# Self-Study: A Small Helical Binder on a STAS/SEC14 Domain

The target is a STAS/SEC14 domain-containing protein from Hyphomicrobiales, and the sequence here may be just one domain of it. The binder is a minibinder of 63 residues.

The site combines greasy and charged surface. The target's helices offer L53, I63, F67, A71, I74, A93 and F102, its strands add F47, M81, S83 and V85, and its loops add V54, H55, V89, M96 and D97. Basic side chains ring this patch, among them R61, K64, R75, R95 and K100, while E50 and E92 supply negative charge.

Target sequence: MFHDTEQWPYIVTLAKGPSTIEDVRAFFDSWNAWLDEGKPFIAIRRFVDEAALVHPDGAPREIKQWFQQNAERIRNQVMAMISIVPESVYEEASRMDAEKLFRVPAGTFSNVDAALHWLEDRVVRPNQLAFDRVAIRAKLET

Starting binder sequence: SISDEDLDYIFDVVESLAEKHGLSPAVVNLFFFNLLSGLFIVVSGNDEEAKEFVRDFAENFDQ

Co-folded model of the target and the binder:
């Protein structure tokens, strides 16, 4: 799992292959560091393969505890949540309305271009944000 | 706050949906993560509100 903050407020996460419990804890450490900055950000998560979506044993309880400890900061600082999933699971994954579950603009997409078009229309343009689409696309395709 | 019993209930609901609709393990985990977000960020309620939220999700999903 790889995180890139160079294009803040756009934070890119690239997940490939199965994760360990240590990868899950490193995810919490990264998010806690971003939340400690106290600045709003947009989370863009790309899951390169289906294995990247599978949680290791014990992860559900640690994720619950992490949300419980950080809900207020997440609510106040996360501007949008984007999940880019493999085509093979997109139809299933898109059956859930992510926006109802994050309380901010949120969506599930099968490809990077669709996600970035949506992000520009729903978040970038309305909030008059700077957006280096080429740079962000390159990070999502690394 | 959300109890360990409510976490187990959420997991059971998601697994039941997965069996009923043939959801892959990858999608199950994505749903579980997003439901936890909804419970702590959107609802911010007690155990009864959490159970209602999860029940409503499952009912709407079956539609």
């Amino acid at each position: 799992m790889f995180h890139d903050t160079e294009q803040w407020p756009y934070i890119v996460t690239l997940a490939k292959g199965p994760s360990t419990i240590e990868d899950v804890r490193a995810f919490f450490d990264s998010w806690n560091a971003w939340l400690d900055e106290g600045k709003p950000f947009i989370a863009i998560r790309r899951f390169v393969d289906e294995a990247a979506l599978v949680h290791p044993d014990g992860a559900p309880r640690e994720i619950k505890q992490w949300f419980q400890q950080n809900a207020e900061r997440i609510r106040n600082q996360v501007m949008a949540m984007i999940s880019i999933v493999p085509e093979s699971v997109y139809e299933e994954a898109s059956r859930m309305d992510a926006e109802k579950l994050f309380r901010v603009p949120a969506g599930t997409f099968s490809n990077v271009d669709a996600a970035l078009h949506w992000l520009e229309d729903r978040v970038v343009r309305p909030n008059q944000l700077a957006f280096d689409r080429v740079a962000i696309r390159a990070k999502l395709e690394t | 706050s959300i109890s360990d019993e409510d976490l187990d209930y959420i997991f059971d609901v998601v697994e039941s949906l997965a069996e009923k609709h043939g959801l892959s393990p990858a999608v199950v985990n994505l749903f579980f993560f997003n439901l936890l977000s909804g419970l702590f960020i959107v609802v911010s309620g007690n155990d009864e509100e959490a159970k209602e939220f999860v029940r409503d999700f499952a009912e709407n999903f079956d539609q």

In the starting model, binder helix 2 (roughly positions 25 to 43) lies across the greasy patch, helix 1 sits near R61 and K64, and helix 3 reaches toward M96 and R95. Structures and the direction of every binding change come from computation, and no measurement has confirmed them.

In each round, mutations are made to the running best, which is replaced only if the new version is predicted to bind better. Try to answer each question before reading on.

## 1. Positions 4, 38 and 53

In helix 1, the binder's D4 forms salt bridges with the target's R61 and K64. In helix 2, G38 shares a backbone-to-backbone hydrogen bond with L101, and in helix 3, F53 rests against L101. Should I expect D to E at position 4, G to M at position 38 and F to Y at position 53 to boost binding?

No, expect a decline; the running best stays. E4 keeps both salt bridges, and Y53 stays on L101 while adding a hydrogen bond to the backbone of K100. M38, however, touches L101 only through its side chain. Losing the backbone hydrogen bond there may be part of the cost, though the three mutations are not separated.

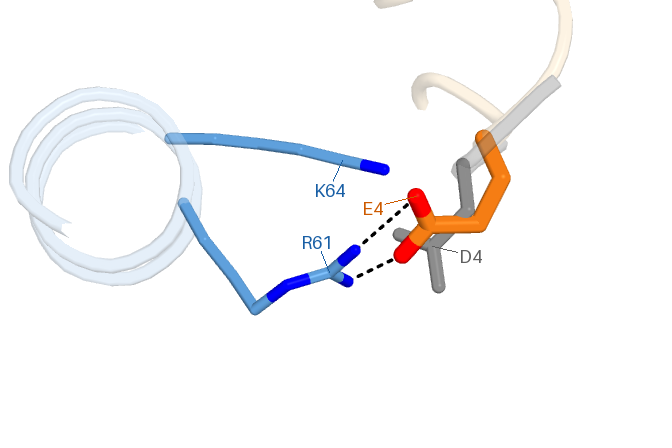
D to E at position 4, with the old side chain in gray, the new one in orange and the target's R61 and K64 in blue. These views use one predicted model apiece and draw its polar contacts as dashes; a bond that most other predictions lack is treated as absent in the text.

## 2. Positions 24, 33 and 34

S24, in the loop before helix 2, makes a backbone hydrogen bond to the target's E92. F33 nestles among F27, R45, I63, F67 and F102, and N34 lies against M96, L101 and F102. In which direction do S to W at position 24, F to Q at position 33 and N to I at position 34 push predicted binding?

Downward, and far; the running best is unchanged. The model gives no trustworthy placement for this version, so no new contacts can be read. Polar Q33 is probably a poor match for a largely greasy pocket, but the blame cannot be divided among the three.

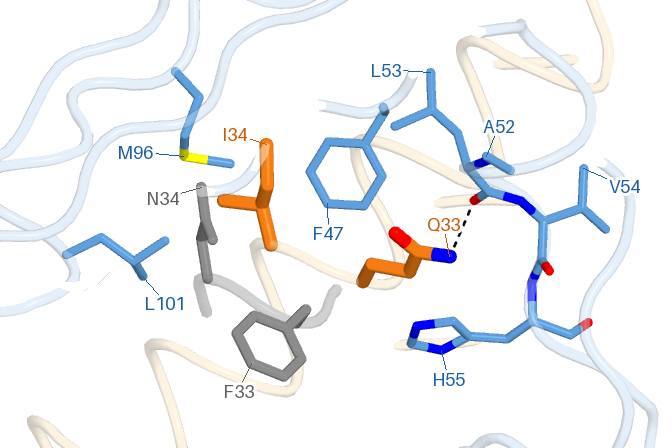
F to Q at position 33 and N to I at position 34, near the target's F47, A52, L53, V54, H55, M96 and L101.

## 3. Positions 23 and 30

L23, in the same loop, leans on the target's E92, and L30, in helix 2, sits against L53. After L to V at position 23 and L to K at position 30, how well is this binder expected to bind?

Probably much less well than before, so the running best stays. Again the modelled interface is too uncertain to list contacts. A likely reason is that K30 brings a positive charge to a greasy spot, although V23 changes at the same time.

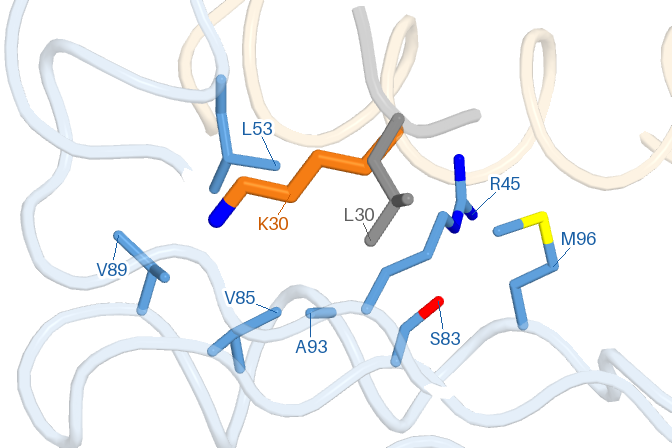
L to K at position 30, laid onto the earlier design's pose, near the target's R45, L53, S83, V85, V89, A93 and M96.

## 4. Positions 29 and 63

N29, in helix 2, rests on the target's V54 and H55. Q63, at the binder's end, has no steady contact with the target. Had the binder carried N to D at position 29 and Q to S at position 63, would it be predicted to hold the target more firmly?

Yes, more firmly, and this version becomes the running best. D29 keeps its neighbors and gains a hydrogen bond to the backbone of H55. S63 still touches nothing steadily, so the new hydrogen bond is the likelier source of the gain, though not a proven one.

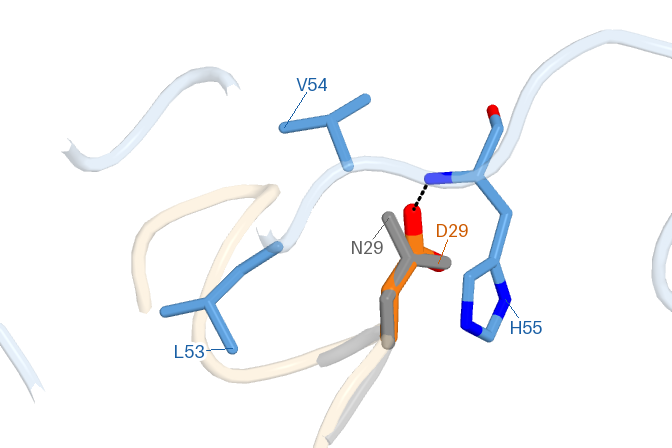
N to D at position 29, near the target's L53, V54 and H55.

## 5. Positions 1, 30 and 61

S1 hydrogen-bonds to the target's Q68, L30 touches L53, and F61, in helix 3, lies on R95. Should I expect S to H at position 1, L to F at position 30 and F to V at position 61 to boost binding?

Yes, a boost is likely, and the running best now carries all three. H1 keeps the bond to Q68. F30 reaches L53, S83, V85, A93, M96 and T108, while V61 touches R95 and M96 and adds a backbone hydrogen bond to R95. The larger ring at position 30 plausibly fills more of the pocket, but the mutations arrive together and share the credit.

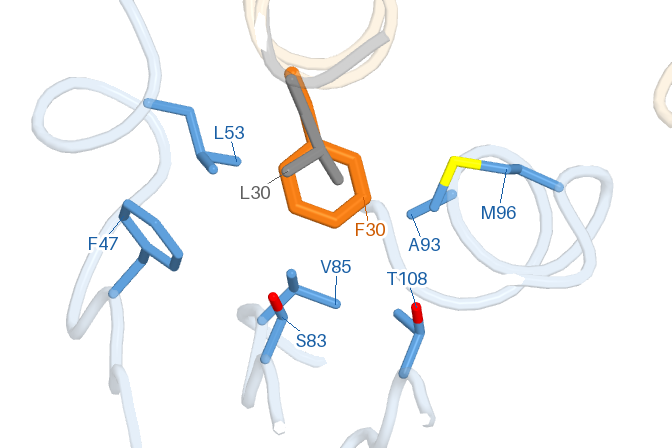
L to F at position 30, near the target's F47, L53, S83, V85, A93, M96 and T108.

## 6. Positions 32, 40 and 60

In helix 2, F32 touches the target's P60, and F40 covers K64, F67 and Q68. In helix 3, N60 lies on D97 and hydrogen-bonds to its backbone. In which direction do F to Y at positions 32 and 40 and N to E at position 60 push predicted binding?

Nowhere much; it stays about level, and the running best is kept. Both tyrosines retain their predecessors' contacts. E60 gains a salt bridge with K100 but sits close to D97, which has the same charge, so attraction and repulsion may roughly cancel.

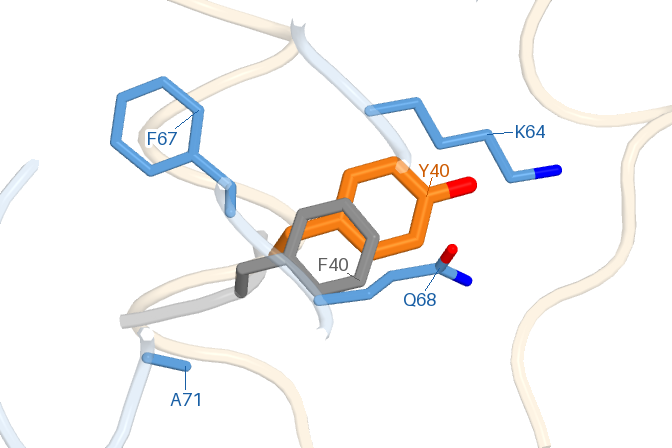
F to Y at position 40, near the target's K64, F67, Q68 and A71.

## 7. Positions 32 and 33

F32 still touches the target's P60, and F33 now lies among F27, H55, I63 and F67. After F to N at position 32 and F to L at position 33, how well is this binder expected to bind?

Probably about as well as before, so the running best stays. N32 has no steady contact, and L33 keeps only H55 and I63. Elsewhere, binder residue F11 gains P60 and S37 gains F102. The direct losses would suggest a decline, so the contacts do not fully explain the level result.

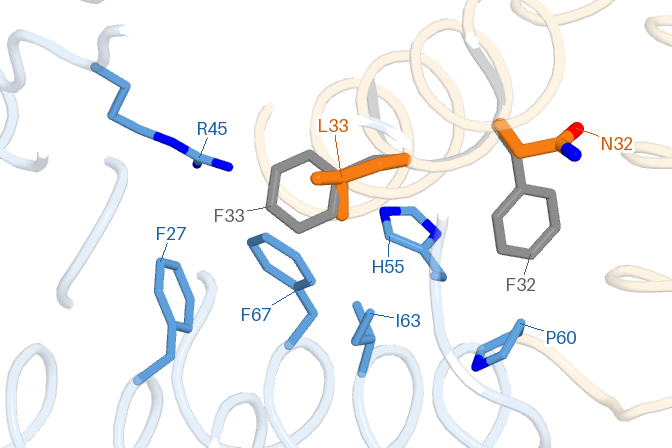
F to L at position 33 and F to N at position 32, near the target's F27, R45, H55, P60, I63 and F67.

## 8. Positions 30 and 62

F30 occupies the pocket formed by the target's L53, S83, V85, A93, M96 and T108. D62, near the end of helix 3, only grazes R95. Had the binder carried F to E at position 30 and D to V at position 62, would it be predicted to hold the target more firmly?

No, far less firmly, and the running best stays. The model offers no reliable interface to inspect. A negative charge in so greasy a pocket is the likely problem, although V62 changes alongside it.

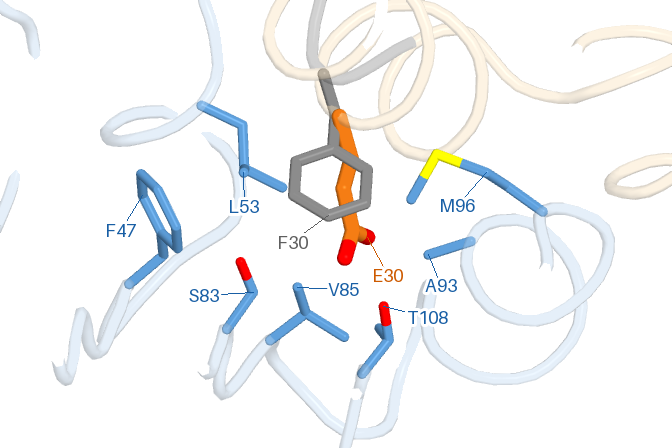
F to E at position 30, laid onto the earlier design's pose, near the target's F47, L53, S83, V85, A93, M96 and T108.

## 9. Positions 1 and 24

H1 hydrogen-bonds to the target's Q68. S24 bonds to E92 through both its backbone and its side chain. Should I expect H to S at position 1 and S to Y at position 24 to boost binding?

No, expect no real change; the running best stays. S1 has only a faint contact with Q68. Y24 keeps the backbone hydrogen bond, loses the side-chain one, and lies against V89 and E92. The tyrosine's added contact area may offset the lost hydrogen bonds.

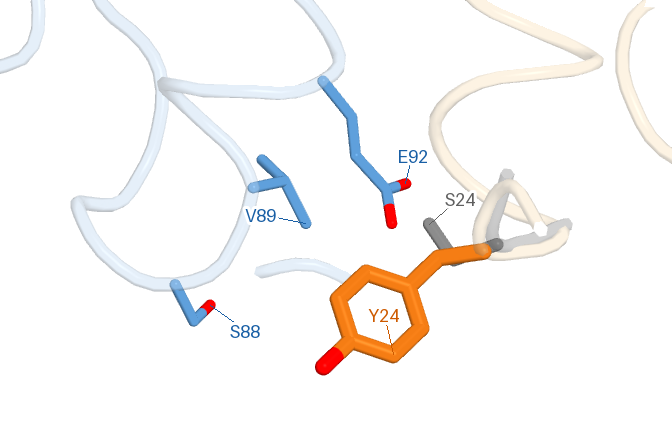
S to Y at position 24, near the target's S88, V89 and E92.

## 10. Positions 40, 44 and 60

F40 covers the target's K64, F67 and Q68. S44, in the loop after helix 2, has no steady contact, and N60 hydrogen-bonds to the backbone of D97. In which direction do F to I at position 40, S to E at position 44 and N to Q at position 60 push predicted binding?

Upward, and the running best takes on all three. I40 keeps the same neighbors, and Q60 keeps its hydrogen bond while shifting its packing from D97 to K100. E44 forms a new salt bridge with R75. That pairing of opposite charges is a plausible contributor, but nothing here isolates it.

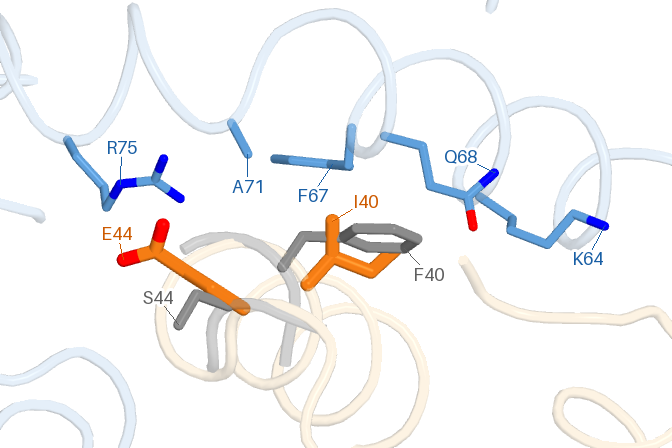
F to I at position 40 and S to E at position 44, near the target's K64, F67, Q68, A71 and R75.

## 11. Positions 23 and 25

L23 leans on the target's E92, while P25, at the start of helix 2, has no steady contact. After L to F at position 23 and P to K at position 25, how well is this binder expected to bind?

Probably about as well as before; the running best stays. F23 touches E92 and R95, and K25 reaches V54. Meanwhile, S24 loses both hydrogen bonds to E92. The new contacts may simply pay for the lost ones.

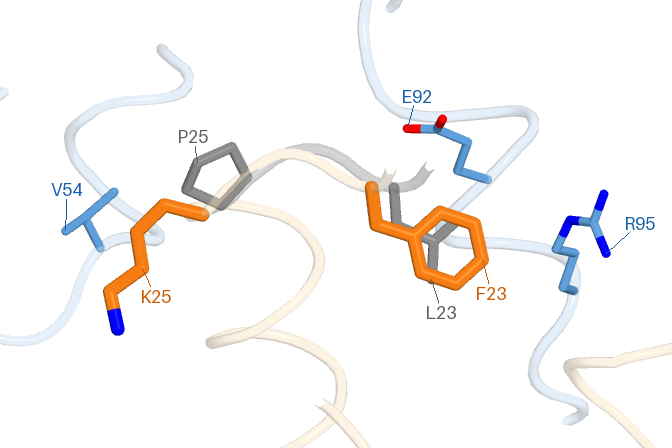
L to F at position 23 and P to K at position 25, near the target's V54, E92 and R95.

## 12. Positions 7 and 36

L7, in helix 1, touches the target's P60 and K64. L36, in helix 2, covers I63 and K64. Had the binder carried L to I at position 7 and L to N at position 36, would it be predicted to hold the target more firmly?

No, far less firmly, so the running best stays. I7 keeps K64 but loses P60, and N36 loses I63, with only slight contact to P60 and K64. Polar N36 is probably a poor partner for greasy I63, though I7 may contribute.

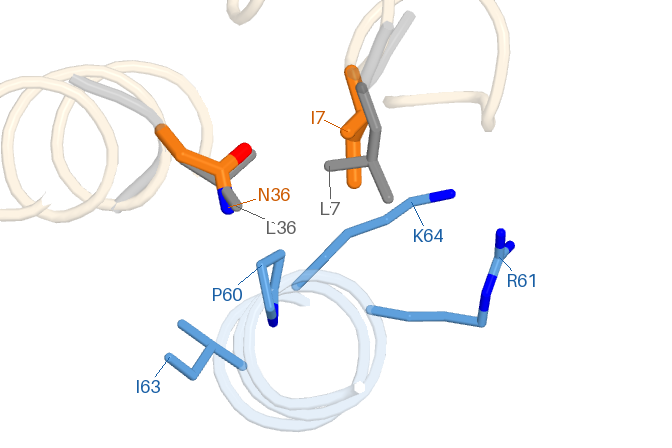
L to N at position 36 and L to I at position 7, near the target's P60, R61, I63 and K64.

## 13. Positions 23, 29 and 57

L23 leans on the target's E92, D29 touches V54 and H55 and hydrogen-bonds to the backbone of H55, and F57, in helix 3, lies on M96 and L101. Should I expect L to R at position 23, D to Q at position 29 and F to L at position 57 to boost binding?

No, expect a steep decline; the running best stays. The predicted complex is too uncertain to show what the new residues do. R23 could in principle attract E92, so charge alone does not explain the drop, and no single mutation can be blamed.

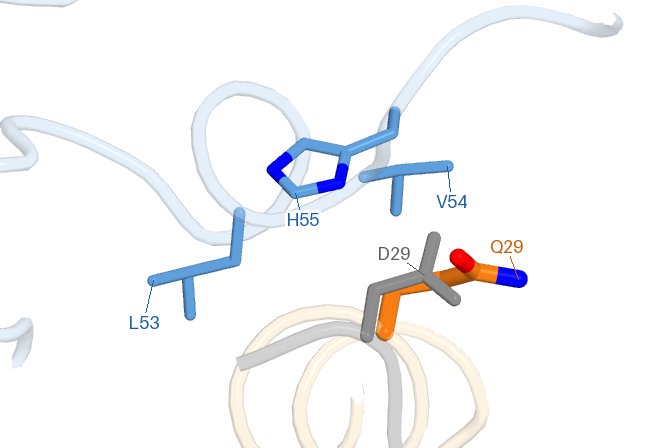
D to Q at position 29, near the target's L53, V54 and H55.

## 14. Positions 26 and 35

A26, in helix 2, fits against the target's E50 and L53. L35, in the same helix, only brushes L101. In which direction do A to N at position 26 and L to M at position 35 push predicted binding?

Downward, and the running best stays. N26 actually adds a hydrogen bond to the backbone of E50 and contact with V54, while M35 behaves like its predecessor. Elsewhere, F33 loses F67 and D29 loses H55. The contacts do not settle why the prediction falls.

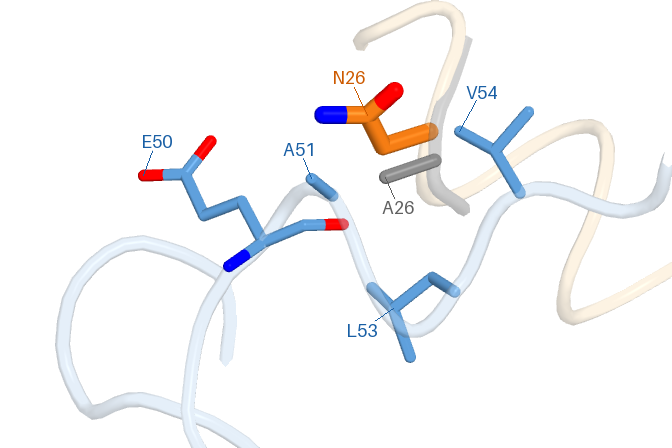
A to N at position 26, near the target's E50, A51, L53 and V54.

## 15. Positions 4, 24 and 44

D4 holds salt bridges with the target's R61 and K64, S24 makes two hydrogen bonds to E92, and E44 pairs with R75. After D to L at position 4, S to I at position 24 and E to L at position 44, how well is this binder expected to bind?

Probably less well than before, so the running best stays. L4 and L44 make only weak contact with their old partners. I24 touches E50 and keeps the backbone hydrogen bond to E92. Losing negative charge opposite three basic residues is a likely reason, shared across the set.

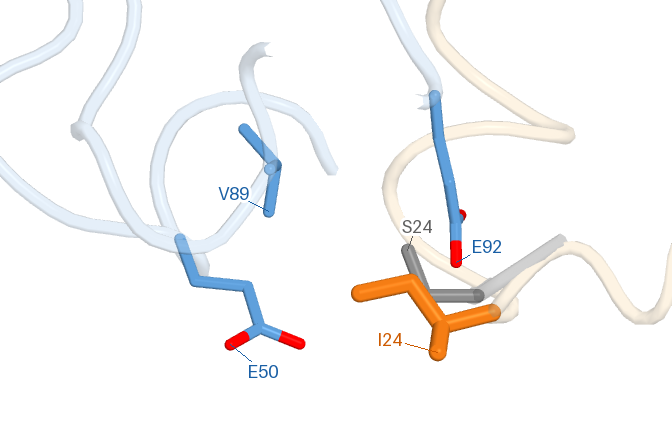
S to I at position 24, near the target's E50, V89 and E92.

## 16. Positions 29 and 41

D29 touches the target's V54 and H55 and hydrogen-bonds to the backbone of H55. I41, late in helix 2, covers F67, I74, R75 and F102, with a backbone hydrogen bond to R75. Had the binder carried D to N at position 29 and I to T at position 41, would it be predicted to hold the target more firmly?

No, about as firmly as before, and the running best stays. N29 keeps its hydrogen bond and V54. T41 keeps its backbone bond and touches F67, A71 and I74. The preserved hydrogen bonds may help explain the small effect.

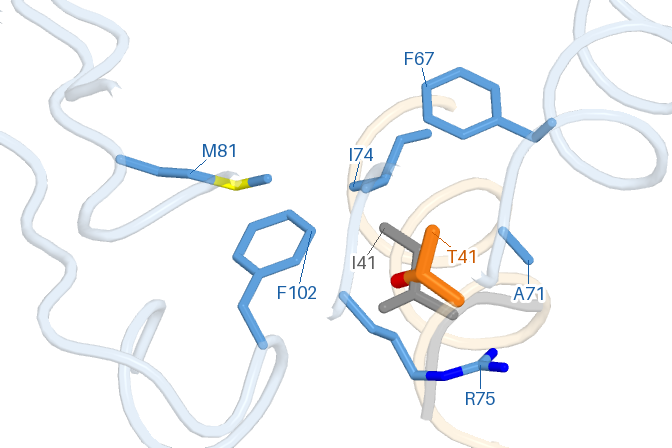
I to T at position 41, near the target's F67, A71, I74, R75, M81 and F102.

## What this target wants from a binder

The overall best is the version from round 10, predicted to bind far better than the start. It carries H1, D29, F30, I40, E44, Q60, V61 and S63.

Final binder sequence: HISDEDLDYIFDVVESLAEKHGLSPAVVDFFFFNLLSGLIIVVEGNDEEAKEFVRDFAEQVDS

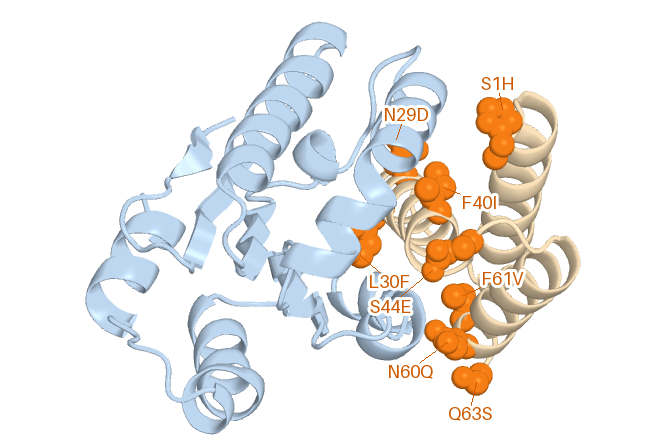
The whole final complex, with the target in pale blue, the binder in pale orange and the side chains that differ from the start as orange spheres.

The predictions favor a greasy helix 2. Position 30 is the clearest case: F accompanies a gain, while K and E each accompany a collapse, so a large nonpolar side chain suits it and charge should be avoided. Position 36 also seems to want a greasy residue. Position 33 appears to accept L as well as F, but Q appears in a failing set. Position 40 accepts F, Y or I, and position 32 is forgiving.

Around the edge, the predictions favor acids facing the basic residues: D at position 4 toward R61 and K64, and E at position 44 toward R75. At position 29, D and N can both bond to the backbone of H55, so the advantage of D is uncertain. At position 24, the backbone bond to E92 survives several side chains, and Y looks tolerable.

Be cautious about replacing G38 or A26, since both changes come with predicted losses, and about placing V or R at position 23, where L or F fares better. Most of these mutations were tested in groups, so each lesson is a hypothesis to test one change at a time.